A phenylalanine on one of the target's helices, flanked by other nonpolar side chains and ringed by charged ones, marked the site for this 75-residue minibinder. The target was a DUF86 domain-containing protein from Methanobacterium, or possibly one domain of it. Every structure and every effect on binding described here came from computational prediction, and none was measured.

Target sequence: MTSNIFLDHILQSIDLIEDYTKDITKEEFLSTGFIHEPVIRRVKIIGESVKNMPCDFKDKYPEIPWETIANVRDVLESGDCDLDVVWETVKDEIPVLKTEILKINEVKITY

Starting binder sequence: KKEKIEKLLEKLTYLISILIKVIKNKNGDDKSYAKILIDNGLVKSISPGKATKYIRLLKNFIPETIDQIKEILSQ

In silico complex, binder last:
């Protein structure tokens, strides 16, 4: 899709998160392992992709909160995962991230 | 490491058994899929029209689980 493999992983993970969580309630998300487990994994992949992305590239887009995004992975890995935090990330942060990622020129050209 | 893989393998075995029931389900309608999901404890209840989507998501959970096992084995 793009020449930046890390952006491709981020976009793939966002698409899967959206597919898994579309038209479900918070209660369904919290109680359904085959939904929230893949979502947690995909949020972690997003953070890892940001951590592995070259600094040169991230410096071109300082408006994107790269460090905040990367730190979400660390919080989710540091212990028992708080499913309420994951749900809030999905509802409040993932759409904002998608909007910002879609503004990147490389993504605009190929998406 | 061994315990994590064993737990993932048990989950995978269970998921495959559910998908076998889906494959044997000749009706293929949302109601019959919902019954499979509820009877096997995968959901407490399910909104009308959602069962087919949940079966599709369940099918995708298998390769996700396999990928997790592969990641652990590569460490």
């Amino acid at each position: 899709m793009t020449s930046n493999i890390f952006l491709d992983h981020i976009l793939q993970s966002i698409d899967l998160i959206e597919d898994y969580t579309k038209d479900i309630t918070k209660e369904e998300f919290l109680s359904t392992g085959f939904i929230h487990e893949p979502v947690i994994r995909r949020v972690k992949i997003i953070g890892e992709s940001v951590k592995n992305m070259p600094c040169d590239f991230k410096d071109k887009y300082p408006e994107i909160p790269w460090e905040t995004i990367a730190n979400v992975r660390d919080v989710l890995e540091s212990g028992d995962c708080d499913l309420d935090v994951v749900w809030e990330t999905v509802k409040d942060e993932i759409p904002v991230l998608k909007t910002e990622i879609l503004k990147i020129n490389e993504v605009k050209i190929t998406y | 490491k061994k315990e994590k893989i064993e737990k993932l393998l048990e989950k995978l075995t269970y998921l495959i058994s559910i998908l076998i029931k889906v494959i044997k389900n000749k009706n293929g309608d949302d109601k019959s899929y919902a019954k499979i999901l509820i009877d096997n404890g995968l959901v407490k209840s399910i909104s009308p029209g959602k069962a087919t989507k949940y079966i599709r998501l369940l099918k995708n959970f298998i390769p996700e689980t396999i990928d997790q096992i592969k990641e652990i084995l590569s460490q």

The binder initially laid its third helix across that phenylalanine, F34, and the target's nearby Y20, I35 and P38. One end of the helix met the target's D23 and E28, and the other met its R41 and R42. Each design was compared with the parent sequence, meaning the best one up to that point. Substitutions always refer to the binder.

The first design, D67E, ranked level with the parent sequence, which was kept. The aspartate, on the third helix, only grazed the target's R41, and the longer glutamate did no more.

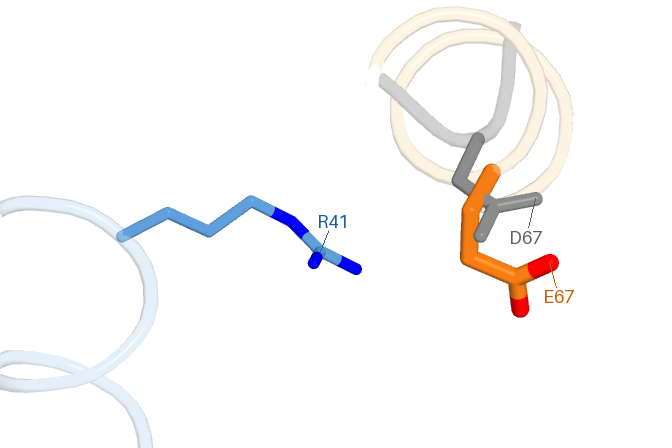
D67E beside the target's R41, with the old side chain in gray, the new one in orange and target residues in blue, as in all the close-ups. In every panel, a dashed line is a polar contact in that particular model; the discussion ignores those that don't recur across predictions.

R56F, L58F and E64F together scored far below the parent sequence. Binder R56 had formed a salt bridge with the target's D19, L58 had rested against F34, and E64 had paired with R41 and R42. The design could not be placed reliably on the target. Lost charge pairing or added bulk could have been responsible, but the substitutions were not separated.

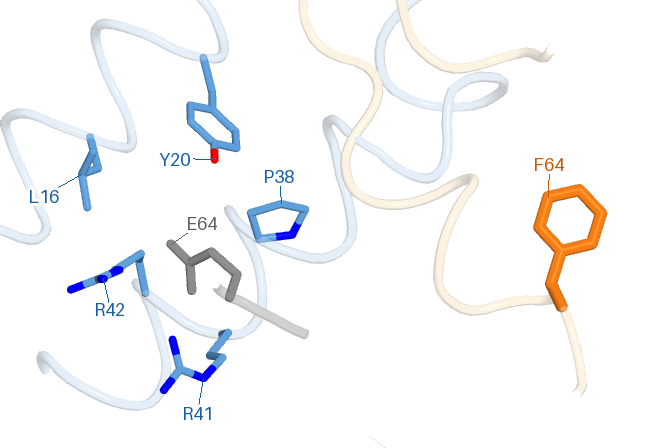
E64F laid onto the parent's pose, among the target's L16, Y20, P38, R41 and R42.

The combination of K53E, Y54M and E71Q ranked far worse, with no dependable binding mode. In the parent, K53 had hydrogen-bonded to the target backbone at D19 and K22, and E71 had paired with R41. Y54 had covered I24, F34 and I35 while hydrogen-bonding to E28. This design alone could not show which loss mattered.

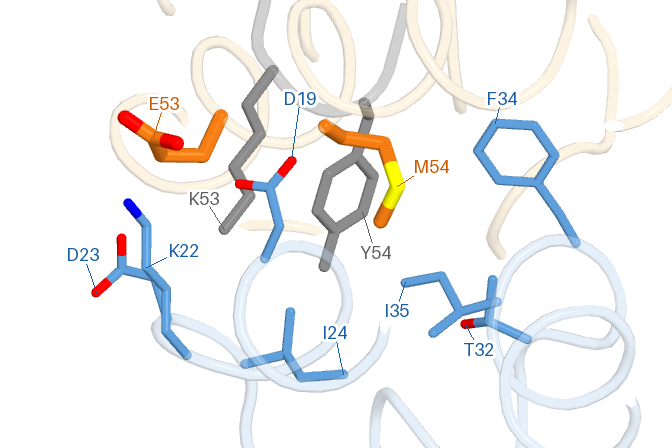
Y54M and K53E near the target's D19, K22, D23, I24, F34 and I35.

L57N scored far below the parent sequence. The leucine, midway along the third helix, had lain against the target's Y20 and I35, and with asparagine the binder's placement became uncertain. In this background, a small polar amide was probably a poor replacement for that nonpolar contact.

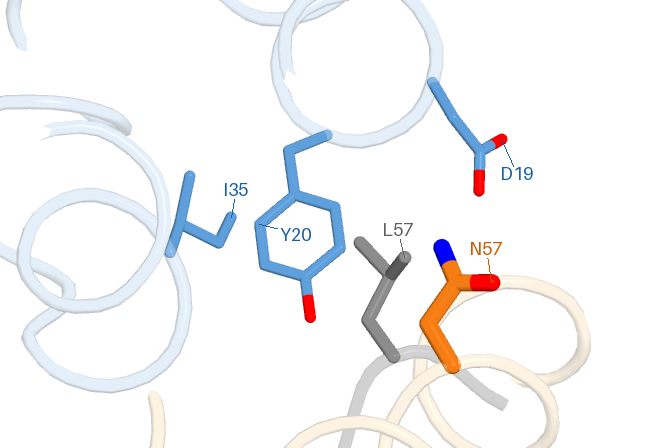
L57N laid onto the parent's pose, beside the target's D19, Y20 and I35.

With Y54V, the design again ranked far worse and had no clear docking position. Valine is hydrophobic, but it is too short to span the target's I24, F34 and I35 as the ring had, and has no hydroxyl for E28. It also suits helices less well, so several causes were plausible.

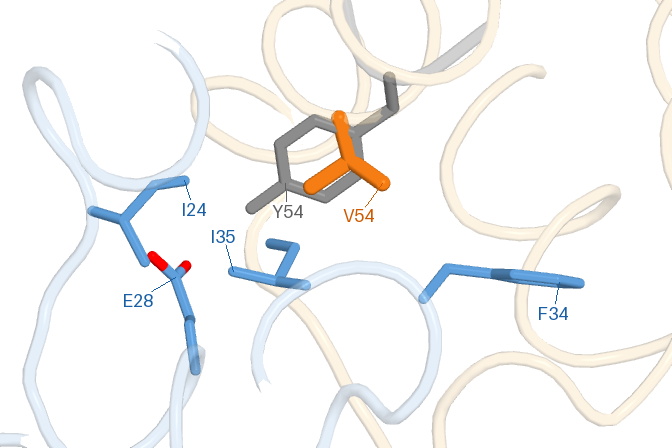
Y54V with the target's I24, E28, F34 and I35.

R56E scored about the same as the parent sequence and was not adopted. The salt bridge to the target's D19 disappeared, and the glutamate found no lasting partner. Since even a charge reversal was tolerated, this pairing seemed to add little to predicted binding.

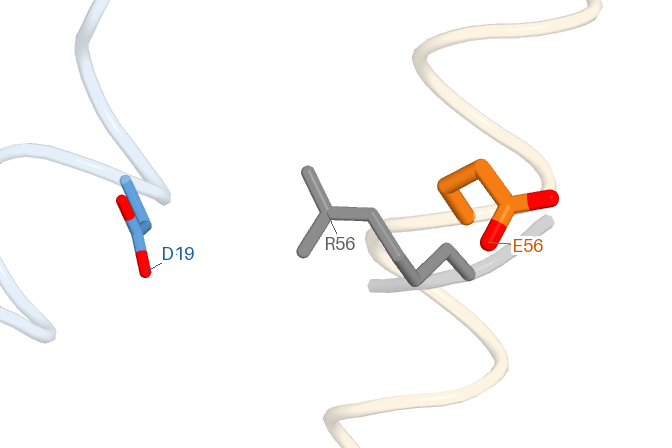
R56E opposite the target's D19.

K50E ranked far worse. The lysine, early in the third helix, had lain against the target's D23, hydrogen-bonded to its backbone and formed a salt bridge with E28. Glutamate cannot donate that hydrogen bond and would bring negative charge to an acidic patch, which may explain why no convincing complex emerged.

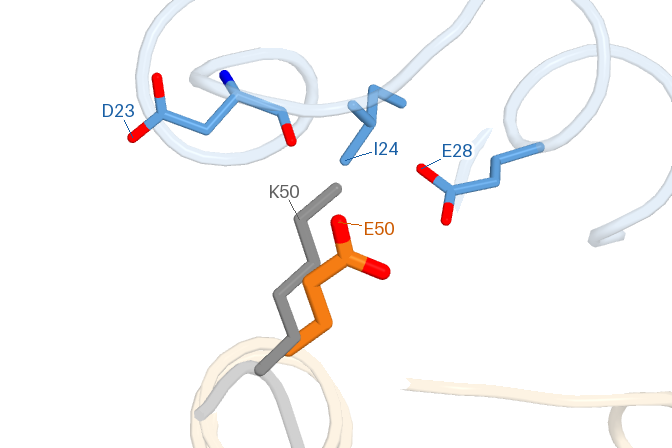
K50E laid onto the parent's pose, near the target's D23, I24 and E28.

The L57Y design scored below the parent sequence, by a clear but not drastic margin. Leucine's contacts with the target's Y20 and I35 gave way to an uncertain binding mode. The aromatic ring may have been too large for the space between them.

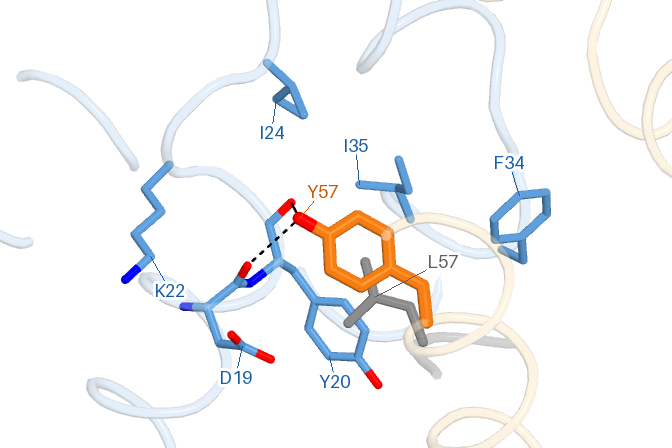
L57Y among the target's D19, Y20, K22, I24, F34 and I35.

E71M left the ranking essentially unchanged, and the parent sequence stayed. Near the end of the third helix, a salt bridge with the target's R41 became a glancing touch, while binder K50 gained packing against E28. The charge at position 71 appeared dispensable.

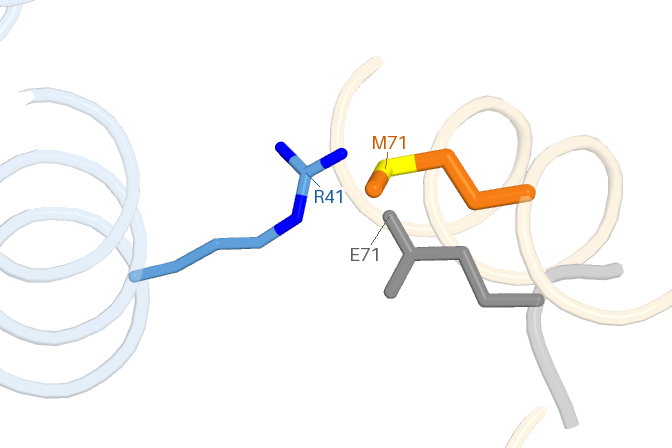
E71M next to the target's R41.

A design carrying L42Y, L58K and E71L ranked far worse and could not be docked with confidence. Binder L42, in a loop, and L58 had both leaned on the target's F34, while E71 had paired with R41. Given the tolerance of E71M, added bulk or charge around F34 was the likelier cause, though neither was tested alone.

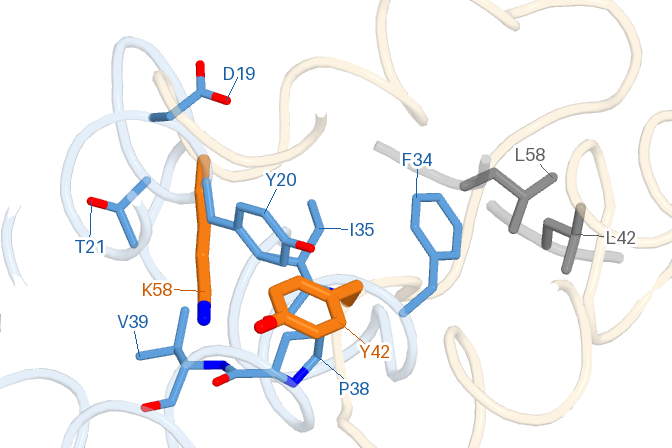
L42Y and L58K laid onto the parent's pose, near the target's Y20, F34, I35 and P38.

N60L scored above the parent sequence and took its place. The asparagine had hardly reached the target's Y20, whereas leucine packed against it and made a hydrogen bond to it through the binder's backbone. Binder F61 gained a backbone hydrogen bond to Y20 too, E64 settled against R41, and D67 paired with R42. A nonpolar side chain that favors helices plausibly seated this stretch more closely on the tyrosine.

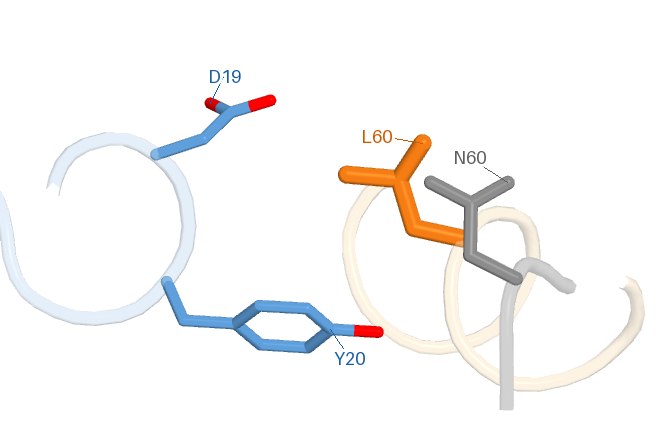
N60L beside the target's D19 and Y20.

L57N, now made in the N60L background, ranked far worse than the new parent sequence. Here the leucine had touched the target's F34 as well as Y20 and I35, and the asparagine design had no trustworthy placement. The added leucine at position 60 evidently did not make up for the change.

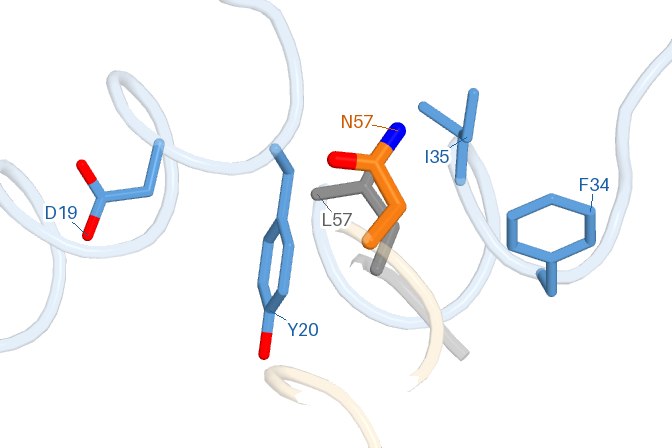
L57N with the target's D19, Y20, F34 and I35.

Together, K50G, L60Y and E64D scored far below the parent sequence, leaving the complex ill defined. Glycine removed the side chain that reached the target's D23 and E28, and tyrosine added bulk at Y20. Aspartate shortened the acid that had lain against P38 and R41 and paired with R41 and R42. Any of these could have contributed.

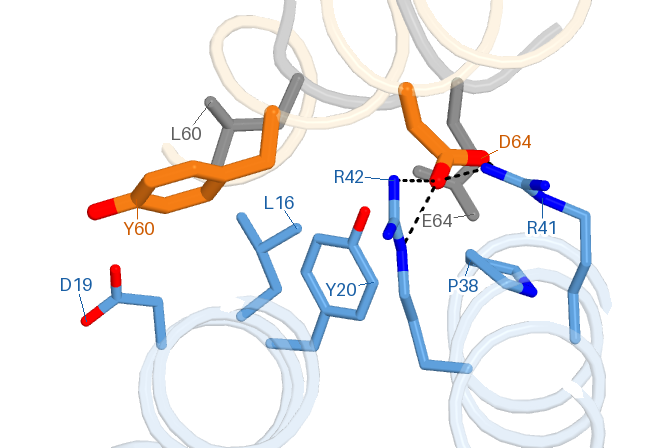
E64D and L60Y near the target's L16, D19, Y20, P38, R41 and R42.

E71Y ranked alongside the parent sequence and was not carried forward. It traded the salt bridge with the target's R41 for a hydrogen bond to E48, further evidence that this outlying position accepted varied chemistry.

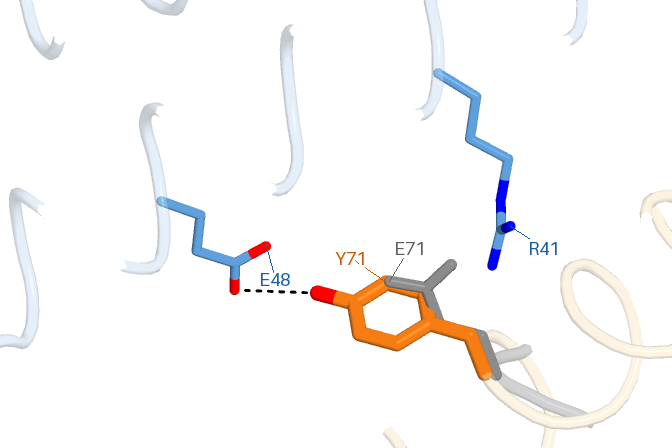
E71Y with the target's R41 and E48.

I5V, L57N and F61Y in combination ranked better, and this design became the parent sequence. Position 5, in the first helix, had no persistent target contact before or after. N57 gave up leucine's packing on the target's Y20 but hydrogen-bonded to its backbone and still touched F34 and I35. Y61 kept the ring contacts with F34 and P38, replaced packing on E37 with a hydrogen bond, and lost the backbone bond to Y20.

Nearby, binder L60 also lost its backbone bond to Y20, while E64 gave up packing on R41 to lie against Y20 and hydrogen-bond to it. Binder Y54 went from hydrogen-bonding with E28 to packing on it. Since L57N alone had twice ranked far worse, its effect apparently depended on the accompanying substitutions. A slightly reseated helix may have let the amide find a partner, but no single substitution could be credited.

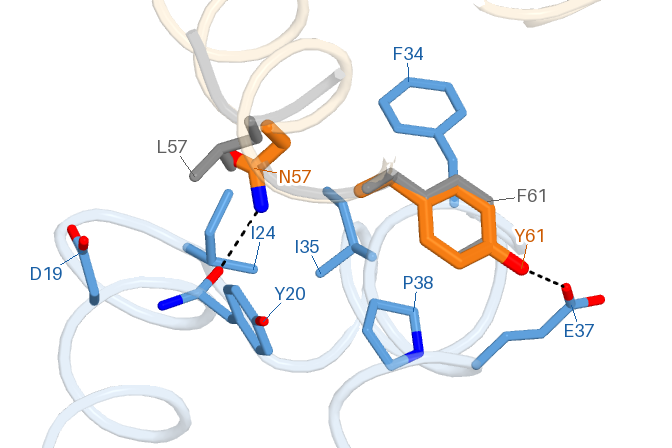
L57N and F61Y among the target's D19, Y20, I24, F34, I35, E37 and P38.

K53T scored above that parent sequence and was retained. By this stage the lysine had no stable contact with the target, and threonine merely brushed the loop of K22, D23 and I24. The contacts did not explain the gain.

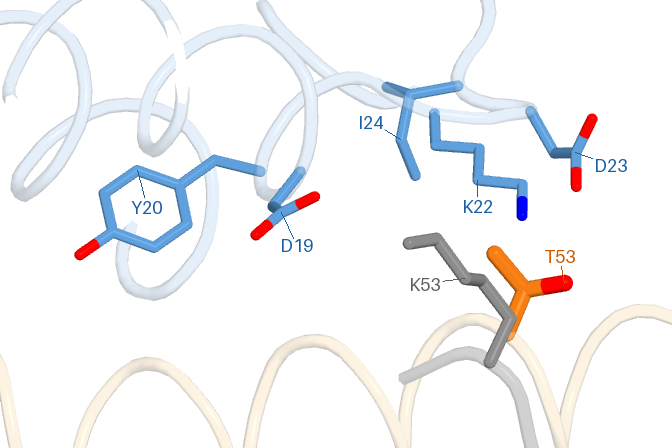
K53T near the target's D19, Y20, K22, D23 and I24.

K50R ranked far worse. Arginine preserved both the hydrogen bond to the target's D23 backbone and the salt bridge with E28. Farther along the helix, however, binder E64 lost its hydrogen bond to Y20 and its packing on Y20 and R42, while L60 regained its backbone bond to Y20. The larger side chain may have shifted the helix, and positive charge alone was evidently not enough.

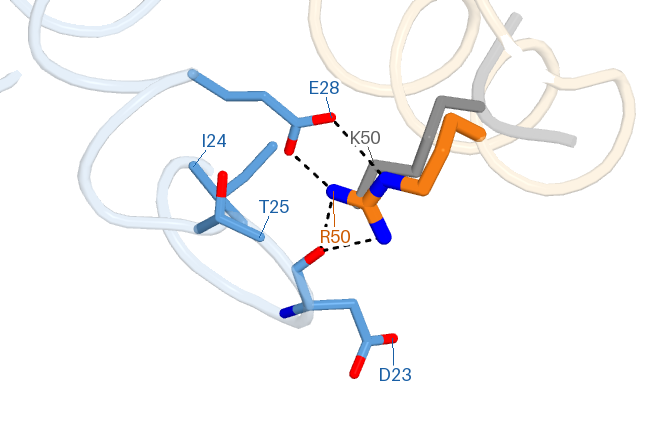
K50R with the target's D23, I24, T25 and E28.

Y61E scored far below the parent sequence, and no reliable complex was predicted. The tyrosine had covered the target's F34 and P38 and hydrogen-bonded to E37. Glutamate probably left that nonpolar surface poorly covered while placing like charges side by side.

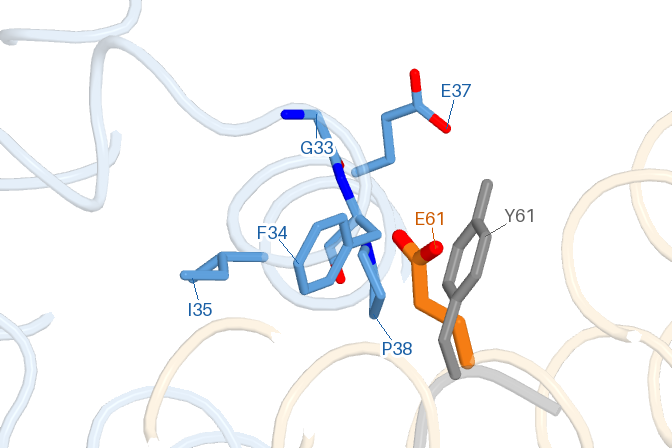
Y61E laid onto the parent's pose, beside the target's G33, F34, I35, E37 and P38.

The best design overall carried I5V, K53T, L57N, N60L and F61Y. It ranked far better than the starting binder, and its interface was predicted with confidence.

Final binder sequence: KKEKVEKLLEKLTYLISILIKVIKNKNGDDKSYAKILIDNGLVKSISPGKATTYIRNLKLYIPETIDQIKEILSQ

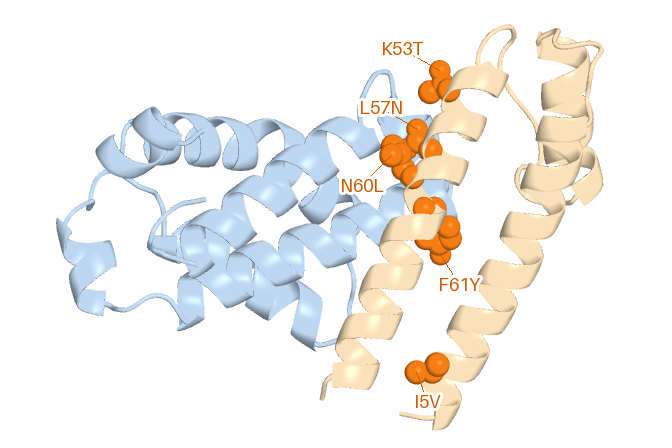
The whole final complex, with the target in pale blue, the binder in pale orange and side chains that differ from the start as orange spheres.

For this target, the predictions favored a helix that surrounded F34 with aromatic and nonpolar side chains. Binder position 54 did best with tyrosine, and position 61 accepted phenylalanine or tyrosine, the latter also reaching the target's E37. Leucines at 42 and 58 completed that cover, although they were only changed in combinations. Leucine at 60 was favored against the target's Y20. Position 57 suited leucine, or asparagine when I5V and F61Y came with it.

At the charged ends of the site, the predictions favored lysine specifically at binder position 50, facing the target's D23 and E28. Glutamate at 64, paired with R41 and R42, was present in every improved design, though its contribution was never isolated. Threonine outranked lysine at 53, and positions 56, 67 and 71 tolerated the single substitutions tried. The changes to avoid were glutamate or arginine at 50, valine at 54, tyrosine or an unaccompanied asparagine at 57, and glutamate at 61.